Tuning a nanobody against a tetratricopeptide repeat protein

The target is a tetratricopeptide repeat domain protein from Aquificota: MSDRIDMLKKALEKDPENPLGLYGLGMEYMKMGNFEDAIVYLKKYLSVYDDQGAGYRALAQCYVKLGDIEKAIEAYERGIEQAKKYKHASMEKEFSQEIEILKGKIGKN

The starting nanobody, numbered sequentially along its chain, is: QWQLVESGGGLVQAGGSLRLSCTASGFTISNLLVGWYRQTAGNEREWVAFIFFRDVTVYADSVKGRFTISRDNAKNTVYLQMNSLKPEDTAVYYCAALDYGSYEPKDYWGQGTPVTVSS

Predicted structure:
């Protein structure tokens, strides 16, 4: 277990819904290639914090790595909603392009 | 340009105290995960103390009860009060800001401030 993961878990022992603890832990598990655990923490983060889009991007990337293209598209769609809400035009464009790429993969299979 | 600048390191006798400061410029630390790592010669950096959203603080077991982290958002500064210092605390101390919430997550690091605790 990485040193950073230990630190993040100690924070969650004190504040189980700390958004930085949850998001940080999800991102660390993604770095390790543990996408299943990353999804658990990213989903909890998204349930307790009004994410502006970056958390939905991370969630979508995890689903892509696991081959769940439909859930990846759903996560990017939620990310687009948040990017529009917070006026992040470049993120909105990025997510729309990712969705079109993913839809192409479904059509080719 | 972004910087983290540490100060307050130096030589101190065992049992003594030091207060480290870390001031950020070019970005705001109030919403970031901010804290301290240290590194002894030949070893990996190890985390020491961090302060989270809502001022939740965490400490490595080796320093708990002796070190206190705090933050002054008006000065964009984080502090590490180090009491009851031991020779084992001798290291280069690095300020770090871990930005998970930006468009592209980034780690910000200071240059390091040496601390030597003599017996």
């Amino acid at each position: 277990m990485s040193d950073r993961i230990d630190m993040l878990k100690k924070a969650l022992e004190k504040d189980p819904e700390n958004p930085l603890g949850l998001y940080g832990l999800g991102m660390e598990y993604m770095k390790m290639g543990n996408f299943e655990d990353a999804i658990v923490y990213l989903k909890k983060y998204l349930s307790v914090y009004d994410d502006q889009g970056a958390g939905y991007r991370a969630l979508a990337q995890c689903y892509v790595k696991l081959g769940d293209i439909e859930k990846a598209i759903e996560a990017y769609e939620r990310g687009i909603e948040q990017a529009k809400k917070y006026k992040h035009a470049s993120m909105e464009k990025e997510f729309s392009q990712e969705i079109e790429i993913l839809k192409g993969k479904i059509g080719k299979n | 340009q972004w910087q983290l600048v540490e100060s307050g390191g130096g030589l101190v006798q065992a049992g003594g105290s030091l207060r480290l400061s870390c001031t950020a410029s070019g970005f705001t630390i109030s919403n970031l995960l901010v804290g301290w790592y240290r590194q002894t010669a030949g070893n990996e950096r190890e985390w020491v103390a961090f302060i989270f959203f809502r001022d939740v603080t965490v400490y490595a077991d080796s320093v708990k009860g002796r070190f206190t982290i705090s933050r002054d958002n008006a000065k964009n500064t984080v502090y590490l009060q180090m009491n009851s210092l031991k020779p084992e605390d001798t290291a280069v101390y690095y300020c770090a800001a871990l930005d998970y919430g930006s468009y592209e997550p980034k780690d910000y690091w200071g240059q390091g401030t040496p601390v030597t605790v003599s017996s």

All structures and binding effects here are model predictions, so experiments might show something different.

Round 1. What does the binder swap Y100I do to affinity for the target?

Prediction: It lowers it. In the binder's CDR3 loop, Y100 lies against the target's Y23, G24 and M27 and hydrogen bonds to E28. Isoleucine reaches only target L20 and Y23, and a backbone hydrogen bond to Y23 also goes. The site seems to suit a long ring with a polar tip, so the starting design stays.

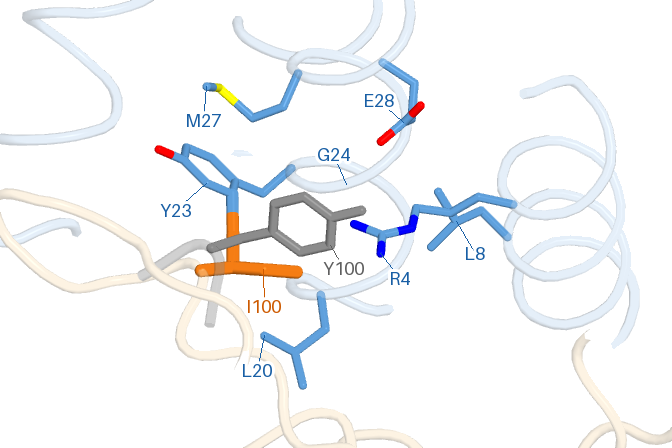
Y100I near target Y23, G24, M27 and E28, with the old side chain gray, the new one orange and target residues blue. These views use one predicted model apiece and draw its polar contacts as dashes; the text follows the consensus of the predictions, so the two can differ.

Round 2. How is binding affected by L33V+G101W?

Prediction: Hardly at all. Binder G101 only grazes target Y23, whereas tryptophan spreads across L20, Y23 and Y49. In CDR1, V33 keeps leucine's contact with target M7 and adds L20. Binder Y100 loses its backbone hydrogen bond to target Y23, which may offset the extra packing. Neither swap is kept.

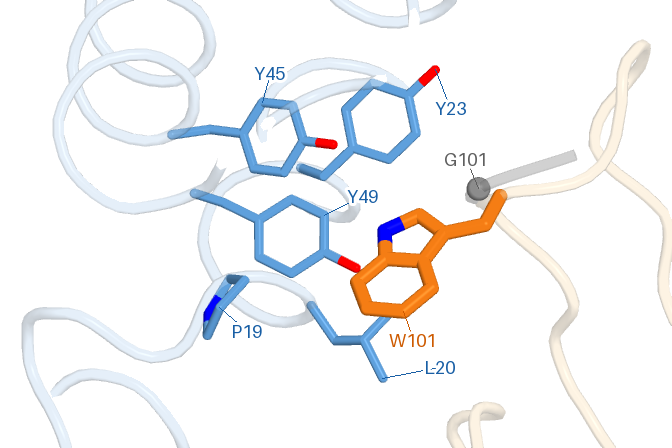
G101W with target L20, Y23, Y45 and Y49.

Round 3. Does V56T+L98F+G101W improve recognition of the target?

Prediction: Yes, recognition improves. In CDR2, V56 rests against target K14 and D15. Threonine is similar in size but has a hydroxyl, and it hydrogen bonds to D15 and N18. Binder W101 covers target L20, Y23, Y45 and Y49, while F98 leans on target R4 as leucine did.

The new bonds and packing plausibly outweigh a lost salt bridge between binder R54 and target D15, though no single swap can take the credit. All three carry forward in the best design so far.

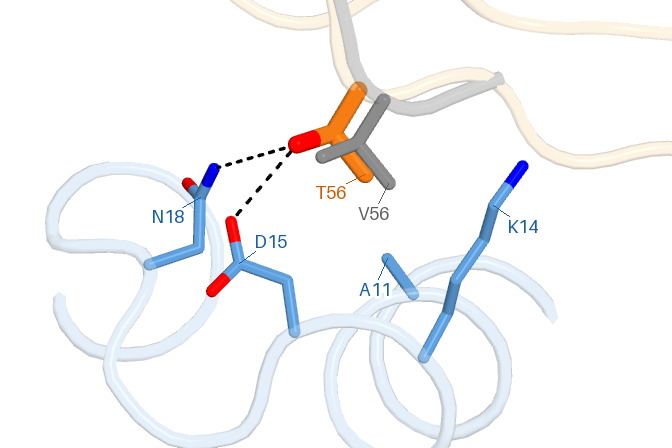
V56T with target K14, D15 and N18.

Round 4. What does F50V+W101F do to affinity?

Prediction: It lowers it sharply. In CDR2, V50 still touches target M7, but with a much smaller side chain. Binder F101 gains target P19 and loses Y49, and the framework's W47 loses hydrogen bonds to target D3 and D6. Shrinking both aromatics may loosen the fit, although their shares of the damage are unknown. Both swaps are dropped.

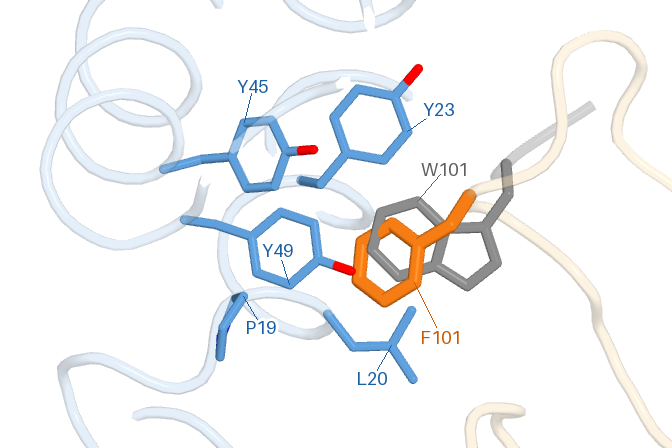
W101F with target P19, L20, Y23, Y45 and Y49.

Round 5. How does Y100V affect binding?

Prediction: Negatively. In the best design so far, Y100 hydrogen bonds to target R4 and E28 and lies along the helix from L20 to E28. Valine retains only L20 and Y23. Like isoleucine, it is probably too short for this site, and its side chain cannot hydrogen bond. Tyrosine stays.

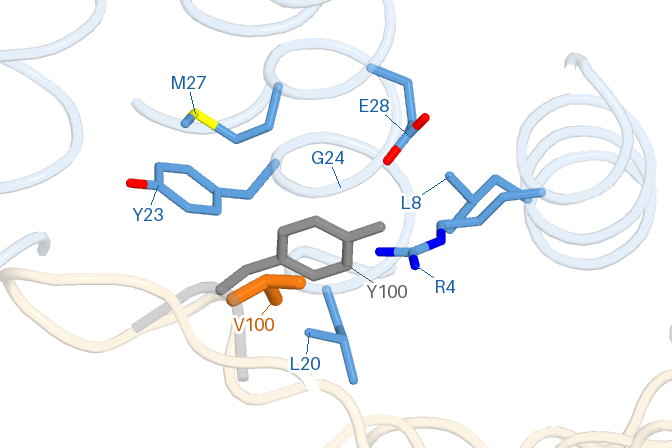
Y100V with target R4, L20, Y23 and E28.

Round 6. Does L33Y give better recognition of the target?

Prediction: No, recognition gets much worse. Tyrosine keeps leucine's contacts with target M7 and L20 and even adds L8. Elsewhere, however, binder W47, T56 and T57 lose hydrogen bonds to target D3, D15 and K14, respectively. The bulky ring may be wedging the surfaces out of alignment, and it is not kept.

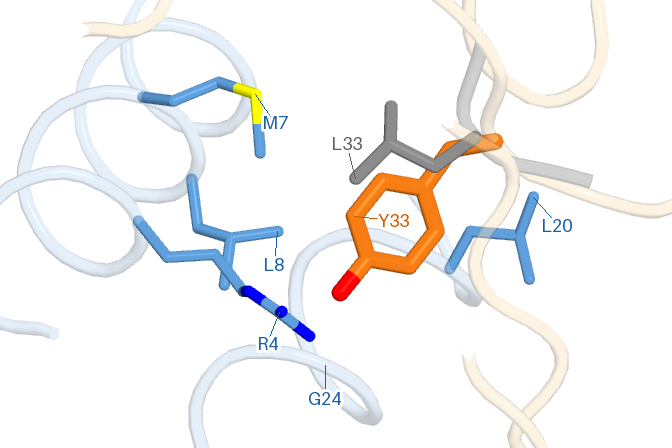
L33Y with target M7, L8 and L20.

Round 7. What happens to affinity with F52L+F98M?

Prediction: It stays about the same. In CDR2, F52 nestles among target M7, L8, A11, L20 and G21, whereas leucine meets A11 and N18. Binder M98 takes over phenylalanine's contact with target R4, and W101 slips off target Y49. The ring at 52 looks less essential than its contacts suggest, but the pair is not carried forward.

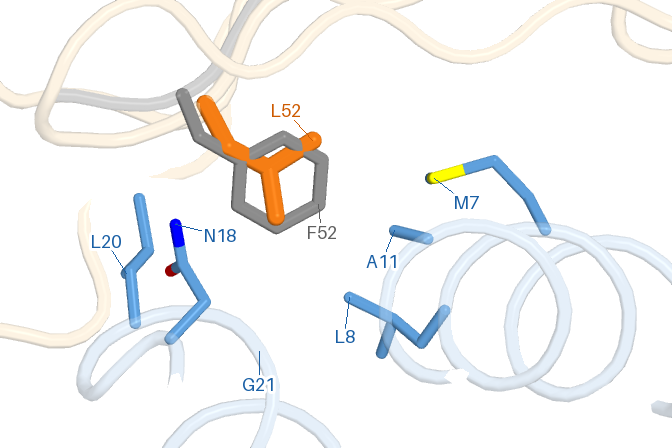
F52L with target M7, L8, A11, N18, L20 and G21.

Round 8. How is binding affected by F98E+Y100R+Y103Q?

Prediction: Negatively. Binder E98 forms a salt bridge with target R4, but R100 brings positive charge close to target R4 and K31 and gives up tyrosine's hydrogen bonds to R4 and E28. Binder Y103 touches target R57 and bonds to E94, while glutamine moves to H88 and M91. Repulsion and lost bonds may outweigh the new bridge. All three swaps are discarded.

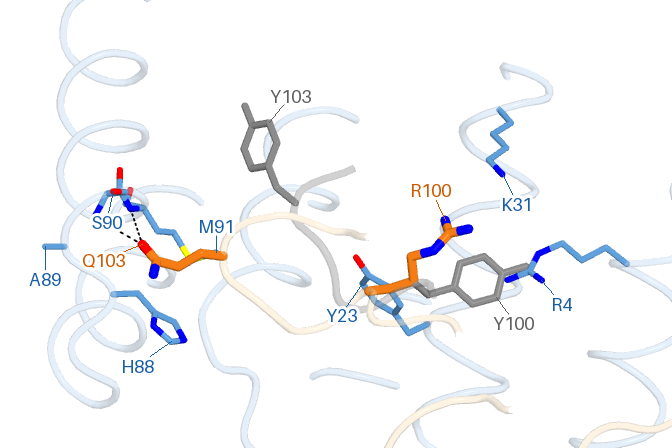
Y100R+Y103Q with target R4, Y23, K31, H88 and M91.

Round 9. Does Y100R alone improve recognition?

Prediction: No, recognition worsens. Arginine touches target Y23 and makes a backbone hydrogen bond to it, but again sits near the positive R4. One might expect a salt bridge with target E28, yet none appears. This swap is harmful by itself, probably through both repulsion and the loss of tyrosine's contacts, so Y100 remains.

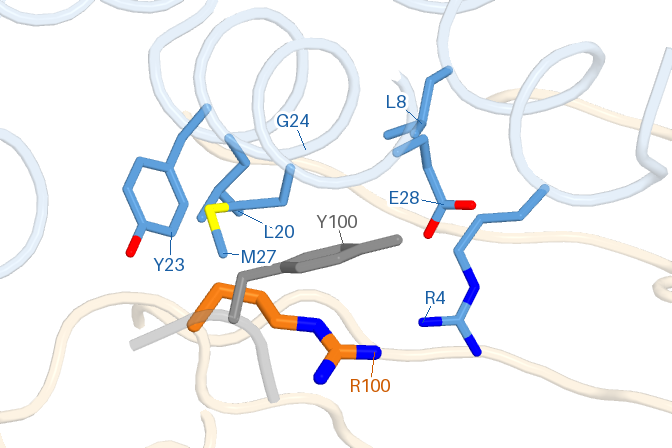
Y100R with target R4, Y23 and E28.

Round 10. What does T57Y+W101G do to affinity?

Prediction: It reduces it. In CDR2, Y57 keeps the backbone hydrogen bond to target K14 but loses the one from threonine's side chain. Glycine at 101 gives up tryptophan's spread over target L20, Y23, Y45 and Y49, leaving only a faint touch on Y23. Either loss could explain the result, and neither swap is kept.

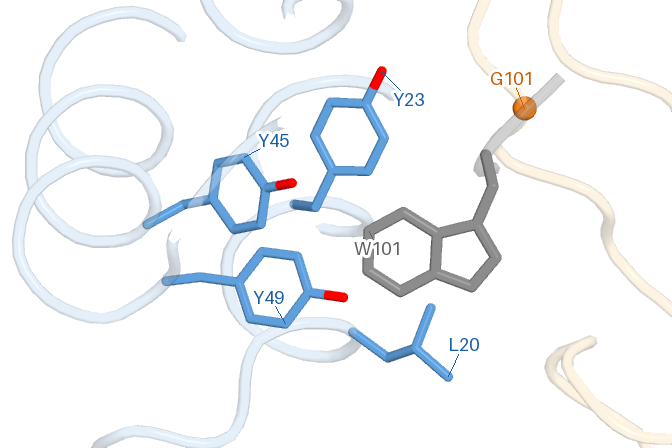
W101G with target L20, Y23, Y45 and Y49.

Round 11. How does binding respond to D107I?

Prediction: It weakens. In CDR3, D107 forms a salt bridge with target R4, which the uncharged isoleucine scarcely reaches. Binder Y100 also loses its hydrogen bond to R4, and W47 comes away from target D3. The aspartate may both balance the arginine's charge and hold it in place for other partners. It stays.

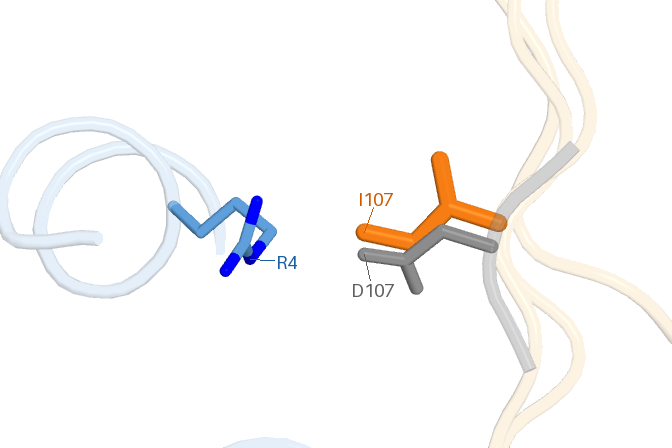
D107I with target R4.

Round 12. Does F52Y confer improved recognition of the target?

Prediction: No, recognition worsens. Tyrosine keeps all of phenylalanine's contacts, adds target N18 and hydrogen bonds to the backbone of target M7, so the contacts do not explain the result. Burying a hydroxyl in a tight, mostly nonpolar spot may cost more than the bond repays. The swap is dropped.

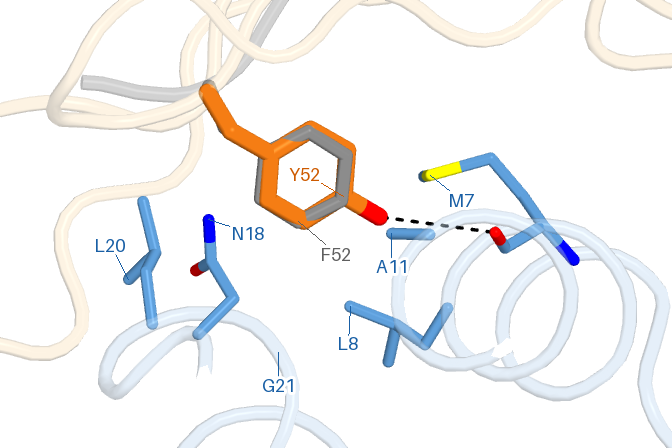
F52Y with target M7, L8, A11, N18, L20 and G21.

Round 13. What does L33A+Y100F+W101G do to affinity?

Prediction: It lowers it. Binder F100 still lies against target L20, Y23 and G24, but without a hydroxyl it loses the bonds to R4 and E28. Alanine at 33 leaves target M7 and only brushes L20, while glycine at 101 vacates tryptophan's patch. Any of these losses could contribute, and the best design so far is unchanged.

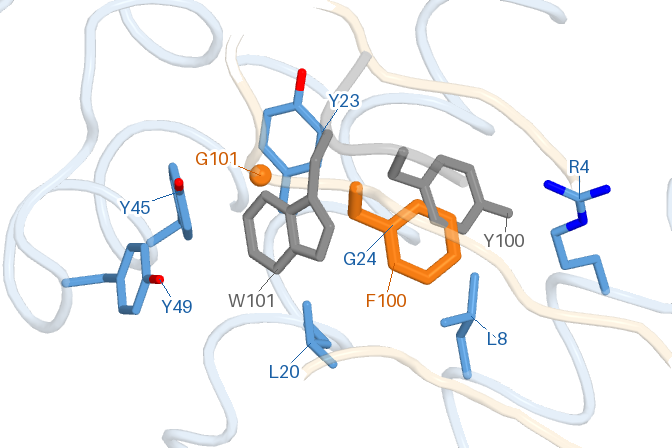
Y100F+W101G with target R4, L20, Y23, G24, Y45 and Y49.

Round 14. How is binding affected by F98Y+Y100K+W101V?

Prediction: Very negatively. Binder Y98 sits against target R4 as phenylalanine does. K100, however, holds only target L20 and Y23, with no bond to R4 or E28, and V101 reaches only target Y49. Binder T56 and T57 lose hydrogen bonds too. Removing the neighboring rings at 100 and 101 likely undermines CDR3's fit, and the set is discarded.

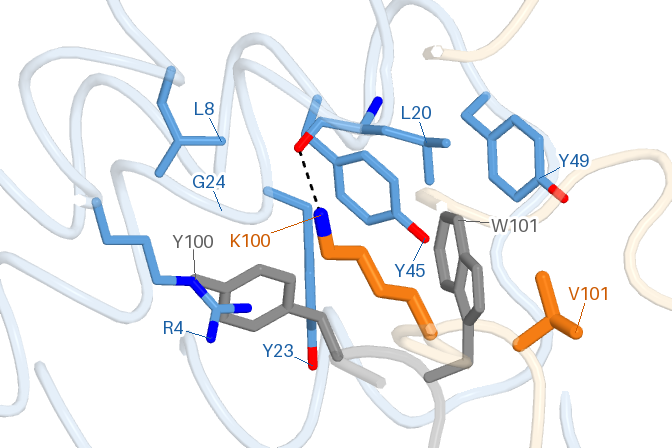
Y100K+W101V with target R4, L20, Y23, Y45 and Y49.

Round 15. Does F52L alone improve recognition?

Prediction: Yes, recognition improves. Leucine again trades phenylalanine's broad contacts for target A11 and N18, and binder L33 now reaches target L8. A smaller nonpolar residue may let the surfaces settle together, which would also fit the setback with tyrosine. Round 7 differs only by F98M, so that swap appears to cancel the gain. F52L joins the best design so far.

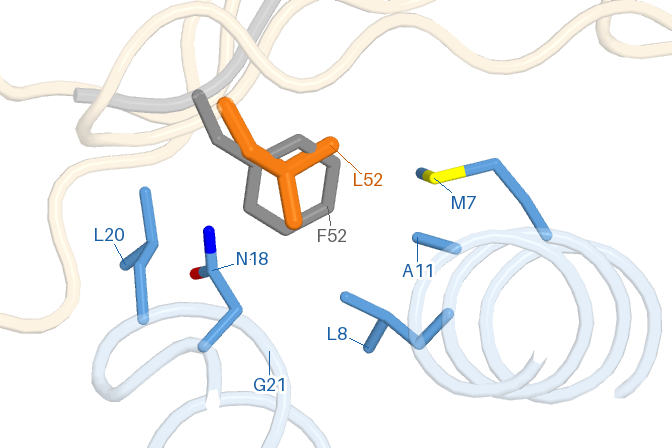
F52L with target M7, L8, A11, N18, L20 and G21.

Round 16. What does L33V do to affinity?

Prediction: It leaves it about unchanged. Binder L33 touches target M7 and L8, while valine touches M7 and L20, and binder W101 gains a hydrogen bond to target Y45. This looks like an even trade between modest nonpolar side chains, in contrast to the bulky tyrosine of round 6. Leucine is retained.

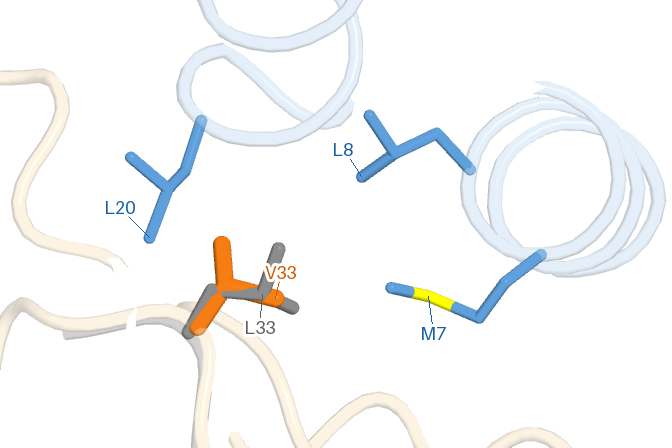
L33V with target M7, L8 and L20.

Round 17. How is binding affected by F53M+E104P?

Prediction: Positively. In CDR2, M53 keeps phenylalanine's backbone hydrogen bond to target N18 and its contacts with L20 and Y49, while letting go of P19. Binder position 104 has no lasting target contact before or after. Elsewhere, binder R54 regains its salt bridge with target D15, W101 switches from packing against target Y45 to hydrogen bonding with it, and Y103 bonds to target Q61.

Flexible methionine may ease the fit, or proline may steady CDR3, but their effects cannot be separated. Both swaps are kept.

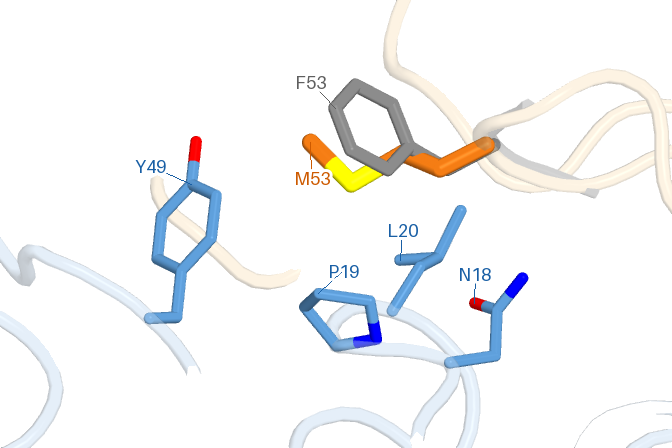
F53M with target N18, P19, L20 and Y49.

The best design overall carries F52L+F53M+V56T+L98F+G101W+E104P. It is predicted to bind far better than the starting nanobody, and its interface is modelled with confidence.

Its sequence is: QWQLVESGGGLVQAGGSLRLSCTASGFTISNLLVGWYRQTAGNEREWVAFILMRDTTVYADSVKGRFTISRDNAKNTVYLQMNSLKPEDTAVYYCAAFDYWSYPPKDYWGQGTPVTVSS

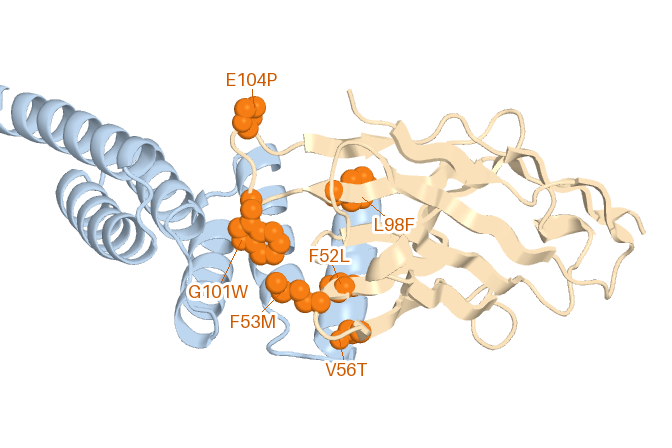
The whole final complex, with the target pale blue, the binder pale orange and side chains that differ from the start as orange spheres.

So what does this target want from a binder? In CDR3, the predictions favor tyrosine at 100, with its ring along the target helix and its hydroxyl near R4 and E28, and aspartate at 107 to pair with target R4. They also lean toward phenylalanine at 98 against that same arginine, and tryptophan at 101 over target L20 and Y23, though the tryptophan is never tested alone.

Around target M7, L8, A11 and L20, the predictions favor medium-sized nonpolar side chains: leucine or valine at binder position 33 and leucine at 52. Binder W47 and F50 also cover target M7. The polar edge formed by target K14, D15 and N18 is met by binder R54, T56 and T57, although T56, like M53 and P104, is supported only as part of a combination.

The predictions argue against isoleucine, valine or a positive charge at binder position 100, tyrosine at 33 or 52, a nonpolar replacement for D107, and shrinking 50 and 101 together. Extra contacts alone are a poor guide here, since at 52 the side chain that touches less of the target gives the better predicted binding.